# Shaping a minibinder against ferredoxin

The target is ferredoxin, a small iron-sulfur protein that carries electrons: MPTYQVTLKTPDGDHTFPCADDQYIIDEAEERGFEMPYSCRAGACSACTVRLVSGTVDQSDQSFLDDEQLTDGFVLLCVAYPTSDCVLETHKEDDLY

The starting design is a minibinder of 77 residues: SERAMLRAKLEKKLRMKEKELRLVRELIDRARRELARVPAGSPEAREIEEKLRIYLAEFAKIERKRDETIRELAALQ

Predicted structure:
Amino acid sequence: MPTYQVTLKTPDGDHTFPCADDQYIIDEAEERGFEMPYSCRAGACSACTVRLVSGTVDQSDQSFLDDEQLTDGFVLLCVAYPTSDCVLETHKEDDLY
Amino acid sequence: SERAMLRAKLEKKLRMKEKELRLVRELIDRARRELARVPAGSPEAREIEEKLRIYLAEFAKIERKRDETIRELAALQ
């Protein structure tokens, strides 16, 4: 089972942790005590929006972001699995507009 | 112009809030259908009721933001 190094760059500092490719990044972060914005946890709202800086994720369950936003690197963290070592900037809901 | 750019930003925000409301409404509707299929007062029902509470609160929050955006657009005219 692949496990990748995930770095979350947050306003309060950067957190790096291992995350399996079948574990949502937000769930792993919460288990380690890092509080991330979320609301619906179903990929339907913008509360958990982050920006992918490097690497890749699978967010095939997301239903809110449009194609332009996906191309710009936006990710809904609540339905994102890592597919490589990756770096994400958190708390980016306001950047969607 | 700055005014035209602000209008375009607010119009995109409005479209996104309206999309968000549609998607969260679908979550609410699904949760209500699931609740109807389990015994009232059961542990399963309580779990679904908690999800529904969360979705309804999110819906109300998005509605307020959508309404605020509408007012901001009206102020630009």

The site consists mostly of target loops, one running from Tyr38 to Cys45 and another from Ser63 to Asp66, together with Gln69 and, near the chain's end, Glu93, Leu96 and Tyr97. The binder's first helix lies across these regions, while its second meets target Ser39 and Cys40. All structures and binding effects here are inferred by computation, and none has been measured.

Each mutant is built from and compared with the template, meaning the best design so far, which is initially the starting design.

## Around the target's Ser39 loop

Suppose we are considering ordering the mutant with arginine in place of binder Ile54. Is it predicted to bind better or worse than the template?

Result: Neither; it is about the same, and the template stays. On the second helix, isoleucine only grazes target Ser39, and the longer arginine rests against it more fully. Meanwhile, binder Lys17 loses its hydrogen bond to target Tyr97, so gain and loss may cancel.

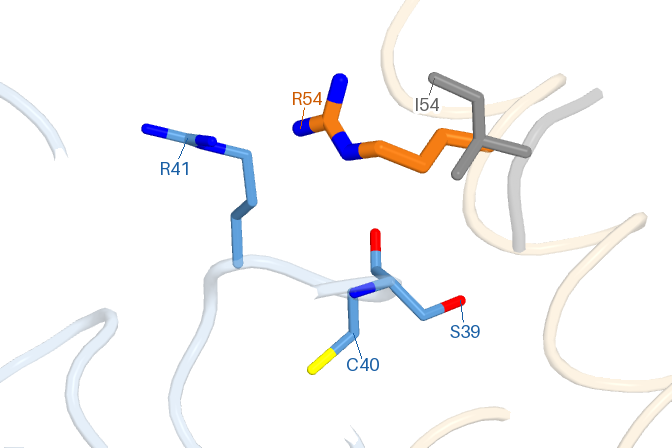
Arginine (orange) in place of binder Ile54 (gray), with target Ser39, Cys40 and Arg41 (blue). Only one of the repeated predictions is pictured each time, with dashes for its possible hydrogen bonds; the text goes by what most predictions agree on, which may be fewer bonds.

Would one anticipate a drop in predicted binding with glutamate in place of binder Arg30?

Result: No, comparable binding is predicted, and the change is not kept. Neither side chain makes lasting contact with the target from this first-helix position, which probably explains why reversing the charge matters so little.

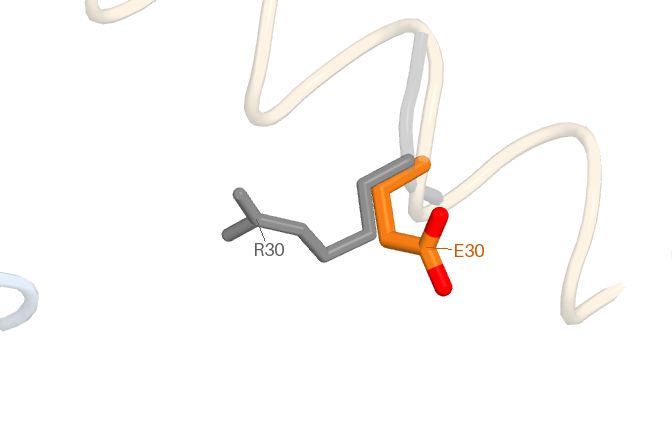
Glutamate in place of binder Arg30, with no target residue near enough to draw.

True or false: valine in place of binder Leu27 strengthens predicted binding?

Result: False; it is essentially unchanged, and leucine stays. Leucine reaches target Ala42 and Ala44, the shorter valine only Ala42, and binder Leu23 loses touch with target Ser63. In possible compensation, binder Lys12 now meets target Tyr97 and hydrogen bonds to the backbone of target Leu96.

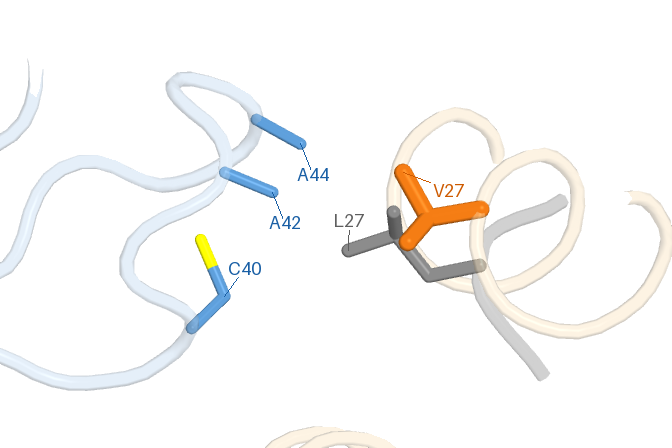
Valine in place of binder Leu27, with target Cys40, Ala42 and Ala44.

## The target's chain end and the binder's first helix

Should arginine in place of binder Lys61 be considered a downgrade?

Result: No, it is a predicted upgrade and becomes the template. Lysine has no steady partner on the target, whereas arginine, with its longer reach and broad charged tip, forms a salt bridge from the second helix to target Glu93. Binder Lys17 also moves its hydrogen bond from target Tyr97 to Ser46, and binder Glu20 settles against that serine, so the bridge may be only part of the reason.

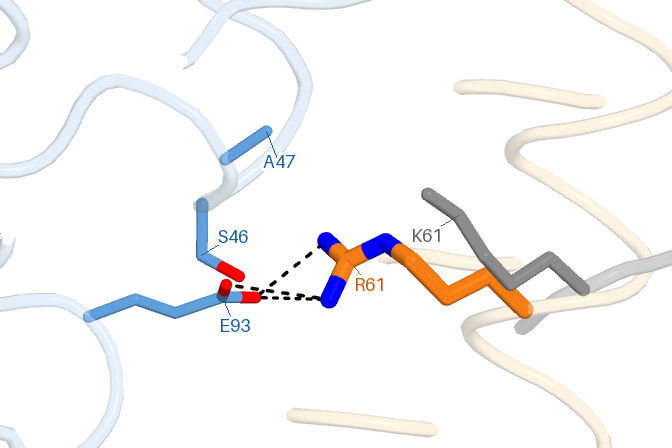
Arginine in place of binder Lys61, with target Ser46, Ala47 and Glu93.

What is the verdict on isoleucine in place of binder Lys13?

Result: Detrimental to predicted binding, so the template stands. The flexible lysine lies against target Tyr97, and a stiffer, branched side chain may fit that ring less well. The mutant cannot be placed reliably on the target, however, so this is conjecture.

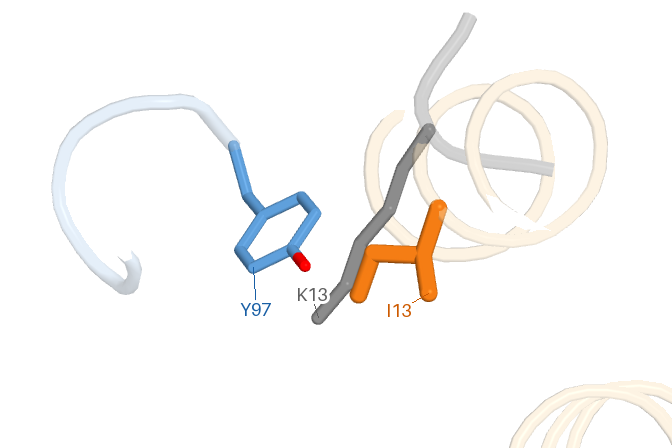
Isoleucine in place of binder Lys13, with target Tyr97.

If we order the mutant with isoleucine in place of binder Leu23, is it expected to bind better or worse?

Result: Far worse; predicted binding drops sharply, and leucine stays. From the first helix, leucine nestles against target Ala44 and Phe64, while the mutant has no dependable bound arrangement. Isoleucine is equally large but branches nearer the backbone, suggesting that this hydrophobic patch is particular about shape.

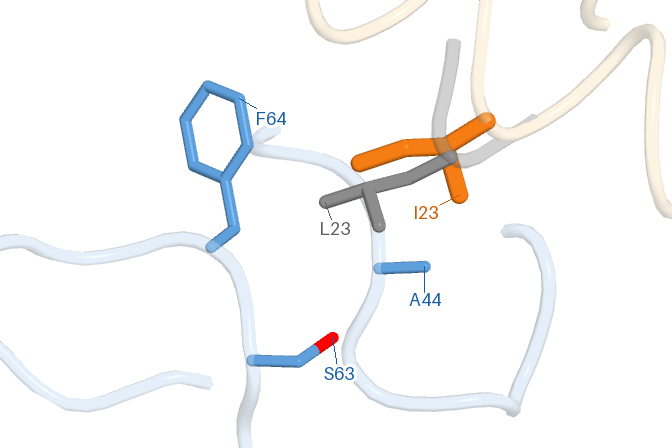
Isoleucine in place of binder Leu23, with target Ala44, Ser63 and Phe64.

Would one anticipate a loss of computed binding with methionine in place of binder Lys13?

Result: Yes, weaker binding is predicted, and the mutant is set aside. Methionine could in principle lie along target Tyr97 as lysine does, yet no trustworthy complex emerges. Because methionine is unbranched, branching alone cannot explain both losses here. Lysine's charge may matter in this template.

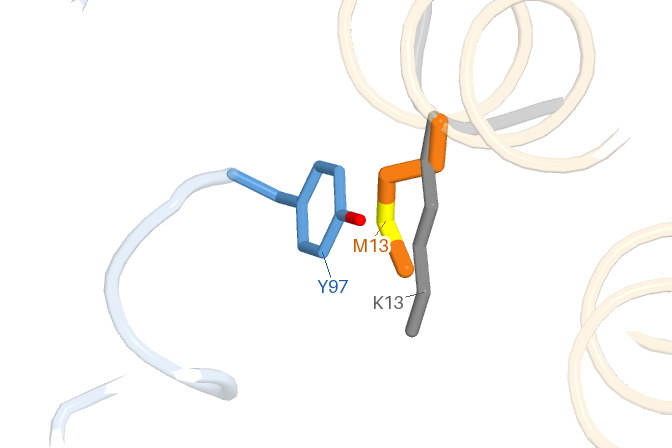
Methionine in place of binder Lys13, with target Tyr97.

True or false: predicted binding strengthens when the binder has methionine in place of Lys13, histidine in place of Lys17, leucine in place of Val24 and arginine in place of Ile54?

Result: True, predicted binding improves, and all four changes enter the template. Met13 keeps the contact with target Tyr97. His17 joins it at that ring, giving up lysine's hydrogen bond to target Ser46 and salt bridge to target Glu93. Leu24 brushes target Cys40 where valine brushed Ala44 and Cys45. Arg54 hydrogen bonds to the backbone of target Ser39, a residue isoleucine simply leaned against.

Elsewhere, binder Lys12 loses a salt bridge to target Asp66, and binder Glu20 loses contacts with target Ser46. No single change can take the credit. Alone, Met13 was harmful and Arg54 was neutral in the starting design, so a residue's value appears to depend on its company.

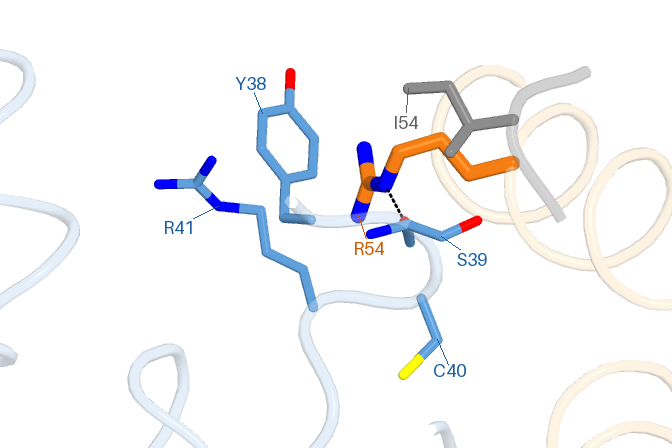
Arginine in place of binder Ile54, with target Tyr38, Ser39, Cys40 and Arg41.

## Along the binder's second helix

Should we regard methionine in place of binder Arg61 as a downgrade?

Result: No, it is a computed upgrade and is carried forward. The salt bridge to target Glu93 disappears, and methionine finds no regular partner. Binder Tyr55 gains contact with target Ala42, while binder His17 slips from target Tyr97. These shifts do not clearly explain the gain, but the bridge is evidently dispensable in this template.

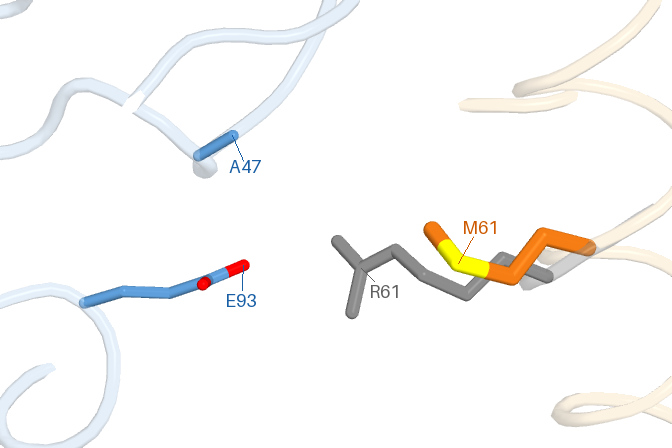
Methionine in place of binder Arg61, with target Ala47 and Glu93.

And the verdict on phenylalanine in place of binder Glu58?

Result: Strongly detrimental in the prediction, so glutamate stays. Glutamate hydrogen bonds to target Ser39 and fits against both Ser39 and Cys45. Phenylalanine cannot supply that bond, and its ring may crowd the loop, although the mutant's placement is too uncertain to tell.

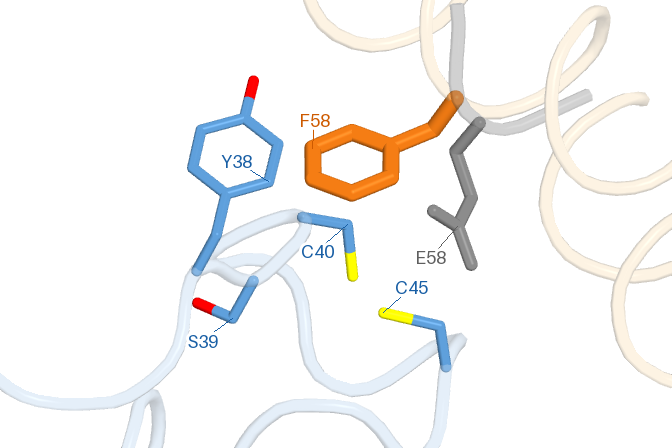
Phenylalanine in place of binder Glu58, with target Tyr38, Ser39, Cys40 and Cys45.

Imagine ordering the mutant with alanine in place of binder Ile62. Is it expected to bind better or worse?

Result: Far better; predicted binding improves greatly, and this becomes the template. Neither residue keeps contact with the target, so direct contacts do not explain it. Binder Arg54 does shift its hydrogen bond from the backbone of target Ser39 to that of Cys40. Perhaps the small, helix-favoring alanine lets the second helix settle differently against the loop.

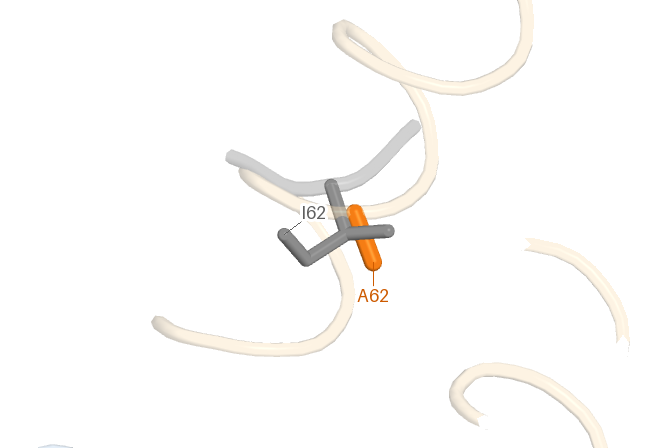
Alanine in place of binder Ile62, with no target residue near enough to draw.

## Around target Cys45 and Phe64

Would one anticipate poorer modelled binding with leucine in place of binder Glu20?

Result: Yes, much weaker binding is predicted, and glutamate is retained. Leucine touches target Cys45 and Phe64 just as glutamate does. On the other helix, however, binder Arg54 leaves target Arg41 and returns its backbone hydrogen bond from Cys40 to Ser39, while binder Tyr55 loses target Ala42. A branched, nonpolar residue here may alter how the whole binder sits.

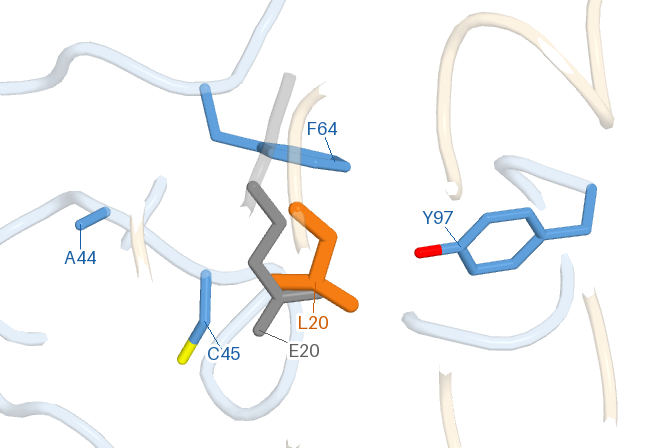
Leucine in place of binder Glu20, with target Ala44, Cys45, Phe64 and Tyr97.

True or false: aspartate in place of binder Glu58 strengthens modelled binding?

Result: False; it gets far weaker, and the template stands. Aspartate keeps the charge and the hydrogen bond to target Ser39, but contacts Cys40 instead of Cys45. It also bonds to the target's Cys40 backbone, while binder Arg54 loses both its own bond there and its contact with target Tyr38. Taken with the phenylalanine mutant, this suggests that the position needs a polar tip at glutamate's reach.

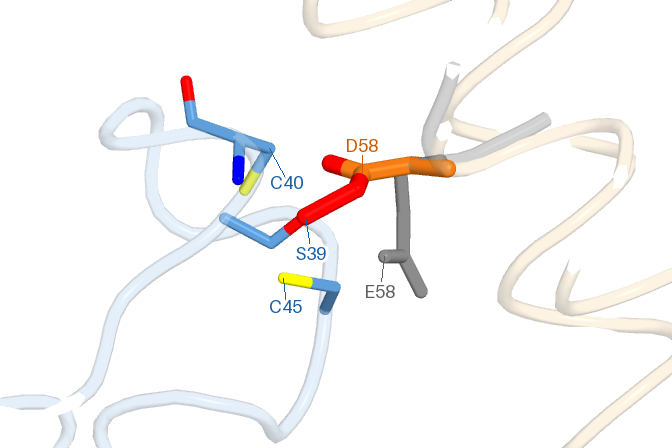
Aspartate in place of binder Glu58, with target Ser39, Cys40 and Cys45.

Is it a downgrade to give the binder aspartate in place of Lys9, threonine in place of Lys12, valine in place of Glu20 and lysine in place of Leu23?

Result: Yes, a severe predicted downgrade, and none of the changes is kept. In the template, Lys9 skims target Tyr97, Lys12 pairs with target Asp66, Glu20 meets target Cys45 and Phe64, and Leu23 covers target Ala44, Ser63 and Phe64. The mutant yields no reliable complex. Removing a salt bridge and putting a charge on a hydrophobic patch are both plausible costs, but their effects cannot be separated.

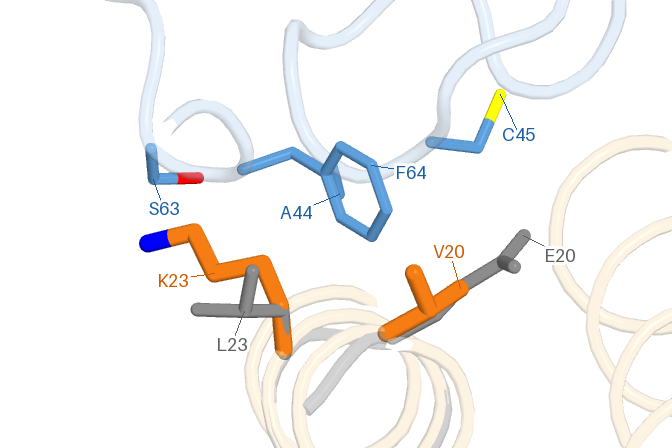
Lysine in place of binder Leu23 and valine in place of binder Glu20, overlaid on the template's pose, with target Ala44, Cys45, Ser63 and Phe64.

What verdict should we give tryptophan in place of binder Met16?

Result: Highly detrimental to computed binding, so methionine stays. Methionine lies among target Phe64, Leu96 and Tyr97. Tryptophan keeps these neighbors and adds Gln69, while binder Arg54 loses target Tyr38. The local contacts do not explain so large a drop, though a bulky, rigid ring may displace the binder where a flexible chain adapts.

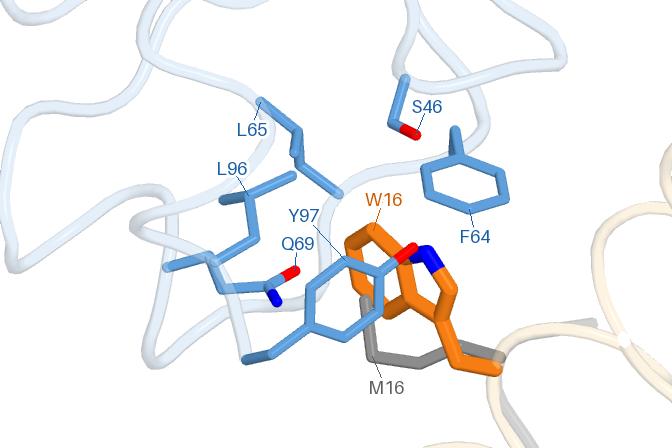
Tryptophan in place of binder Met16, with target residues including Phe64, Gln69, Leu96 and Tyr97.

Suppose we order a binder with alanine in place of Lys9, leucine in place of Met16, isoleucine in place of Arg54 and aspartate in place of Glu58. Is it predicted to bind better or worse?

Result: Far worse; predicted binding falls steeply, and the template is unchanged. No convincing bound structure shows the new contacts. The changes affect Met16's seat beside target Phe64, the hydrogen bonds from Arg54 and Glu58 to the target's Ser39 loop, and Lys9's faint contact with target Tyr97. Asp58 is very damaging alone and might suffice, but that does not clear the others.

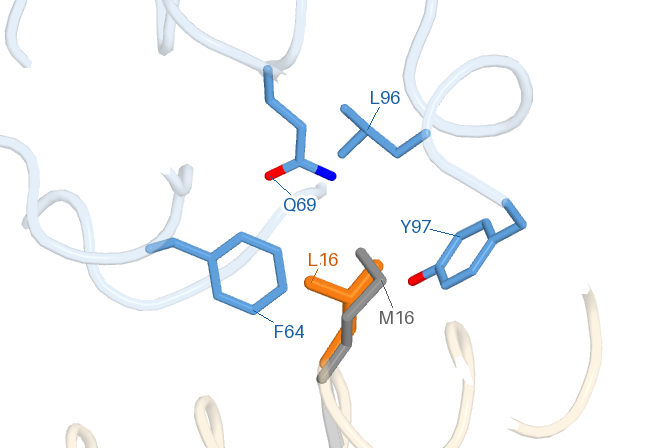
Leucine in place of binder Met16, with target Phe64, Gln69, Leu96 and Tyr97.

## From target Tyr38 to Ala42

Would one anticipate a fall in predicted binding with tyrosine in place of binder Arg54?

Result: Yes, far weaker binding is predicted, and arginine stays. Arginine runs along target Tyr38, Ser39 and Arg41 and hydrogen bonds to the Cys40 backbone. Tyrosine touches target Tyr38, Cys40 and Arg41, but loses Ser39 and the bond. Its rigid ring probably cannot position a hydrogen-bond donor as arginine does.

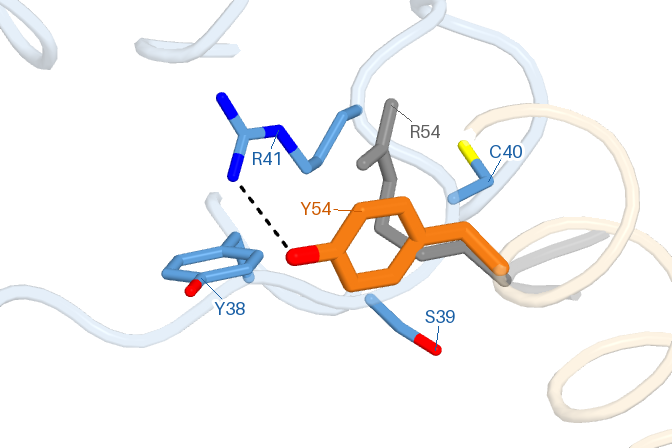
Tyrosine in place of binder Arg54, with target Tyr38, Ser39, Cys40 and Arg41.

True or false: methionine in place of binder Arg54 strengthens predicted binding?

Result: False; it gets weaker, and the change is dropped. Methionine rests on target Cys40 and Arg41 but misses Tyr38 and Ser39, and its side chain cannot donate a hydrogen bond. Flexibility may make it less costly than tyrosine. Arginine's advantage may depend on reaching the Cys40 backbone, a bond it lacked when it merely matched isoleucine in the starting design.

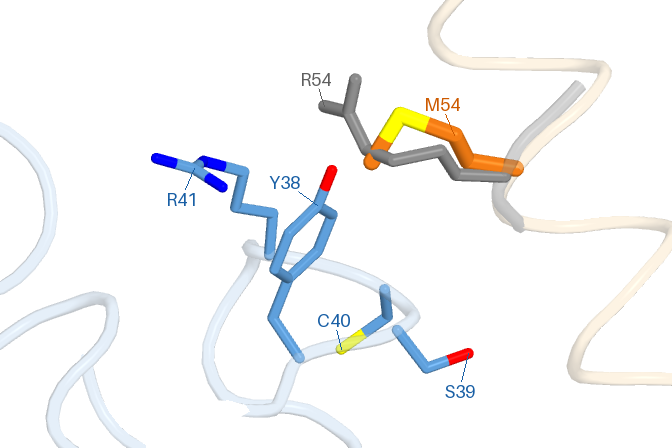
Methionine in place of binder Arg54, with target Tyr38, Ser39, Cys40 and Arg41.

Should isoleucine in place of binder Tyr55 count as a downgrade?

Result: Yes, a large predicted downgrade, so tyrosine stays. Tyrosine covers target Cys40 and Ala42, whereas isoleucine scarcely reaches Cys40. Binder Arg54 also loses its bond to the target's Cys40 backbone, suggesting that the broad ring helps seat its neighbor.

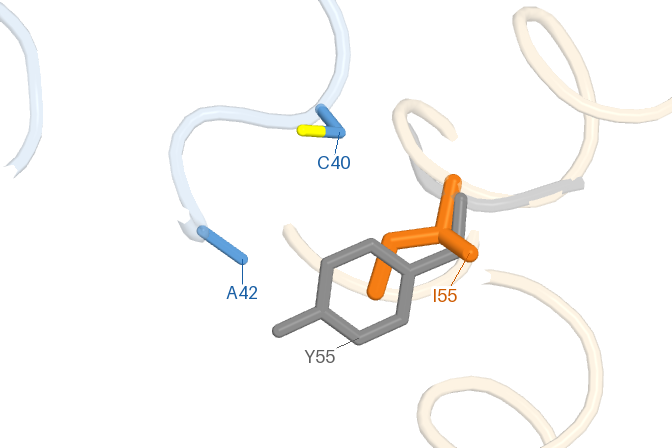
Isoleucine in place of binder Tyr55, with target Cys40 and Ala42.

## The whole interface

The best design overall is the template reached with alanine in place of binder Ile62: SERAMLRAKLEKMLRMHEKELRLLRELIDRARRELARVPAGSPEAREIEEKLRRYLAEFAMAERKRDETIRELAALQ

It differs from the start by carrying Met13, His17, Leu24, Arg54, Met61 and Ala62. It is predicted to bind far better, and its interface is modelled with confidence.

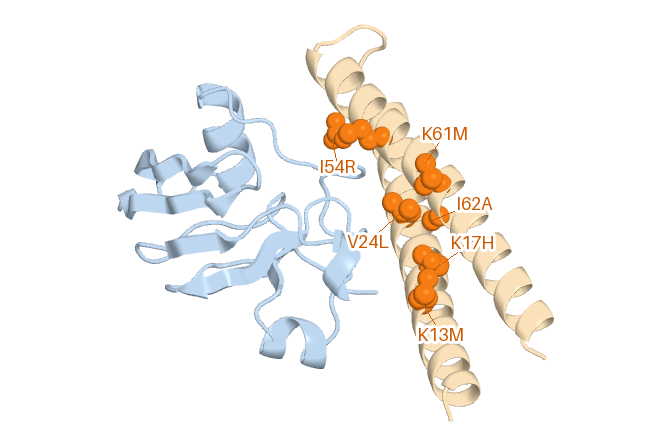
The final complex, with the target pale blue, the binder pale orange and side chains that differ from the start as orange spheres.

What, then, does this ferredoxin want? On the binder's first helix, the predictions favor a flexible hydrophobic methionine at 16 against target Phe64, Leu96 and Tyr97, glutamate at 20 against target Cys45 and Phe64, and leucine's particular shape at 23 against target Ala44, Ser63 and Phe64. Around these in the final complex, binder Lys12 pairs with target Asp66, binder His17 again meets target Tyr97, and binder Lys19 bonds to the backbone of target Phe64. Binder position 27 tolerates valine and position 30 a reversed charge, at least in the starting design.

On the second helix, the predictions favor arginine at 54 to bond with the target's Cys40 backbone, an aromatic tyrosine at 55 over target Cys40 and Ala42, and glutamate at 58 to reach target Ser39 and Cys45. They also favor methionine at 61 and a small alanine at 62, although neither steadily touches the target.

They disfavor a bulky ring at binder position 16 or 58, leucine at 20, isoleucine at 23 or 55, tyrosine or methionine at 54, and a shortened acid at 58. Nonpolar residues at 13 fare poorly as lone changes, with methionine accepted only in combination. At the center of this site, preserving charge or hydrophobicity is not enough to preserve predicted binding, because length and shape appear to matter too.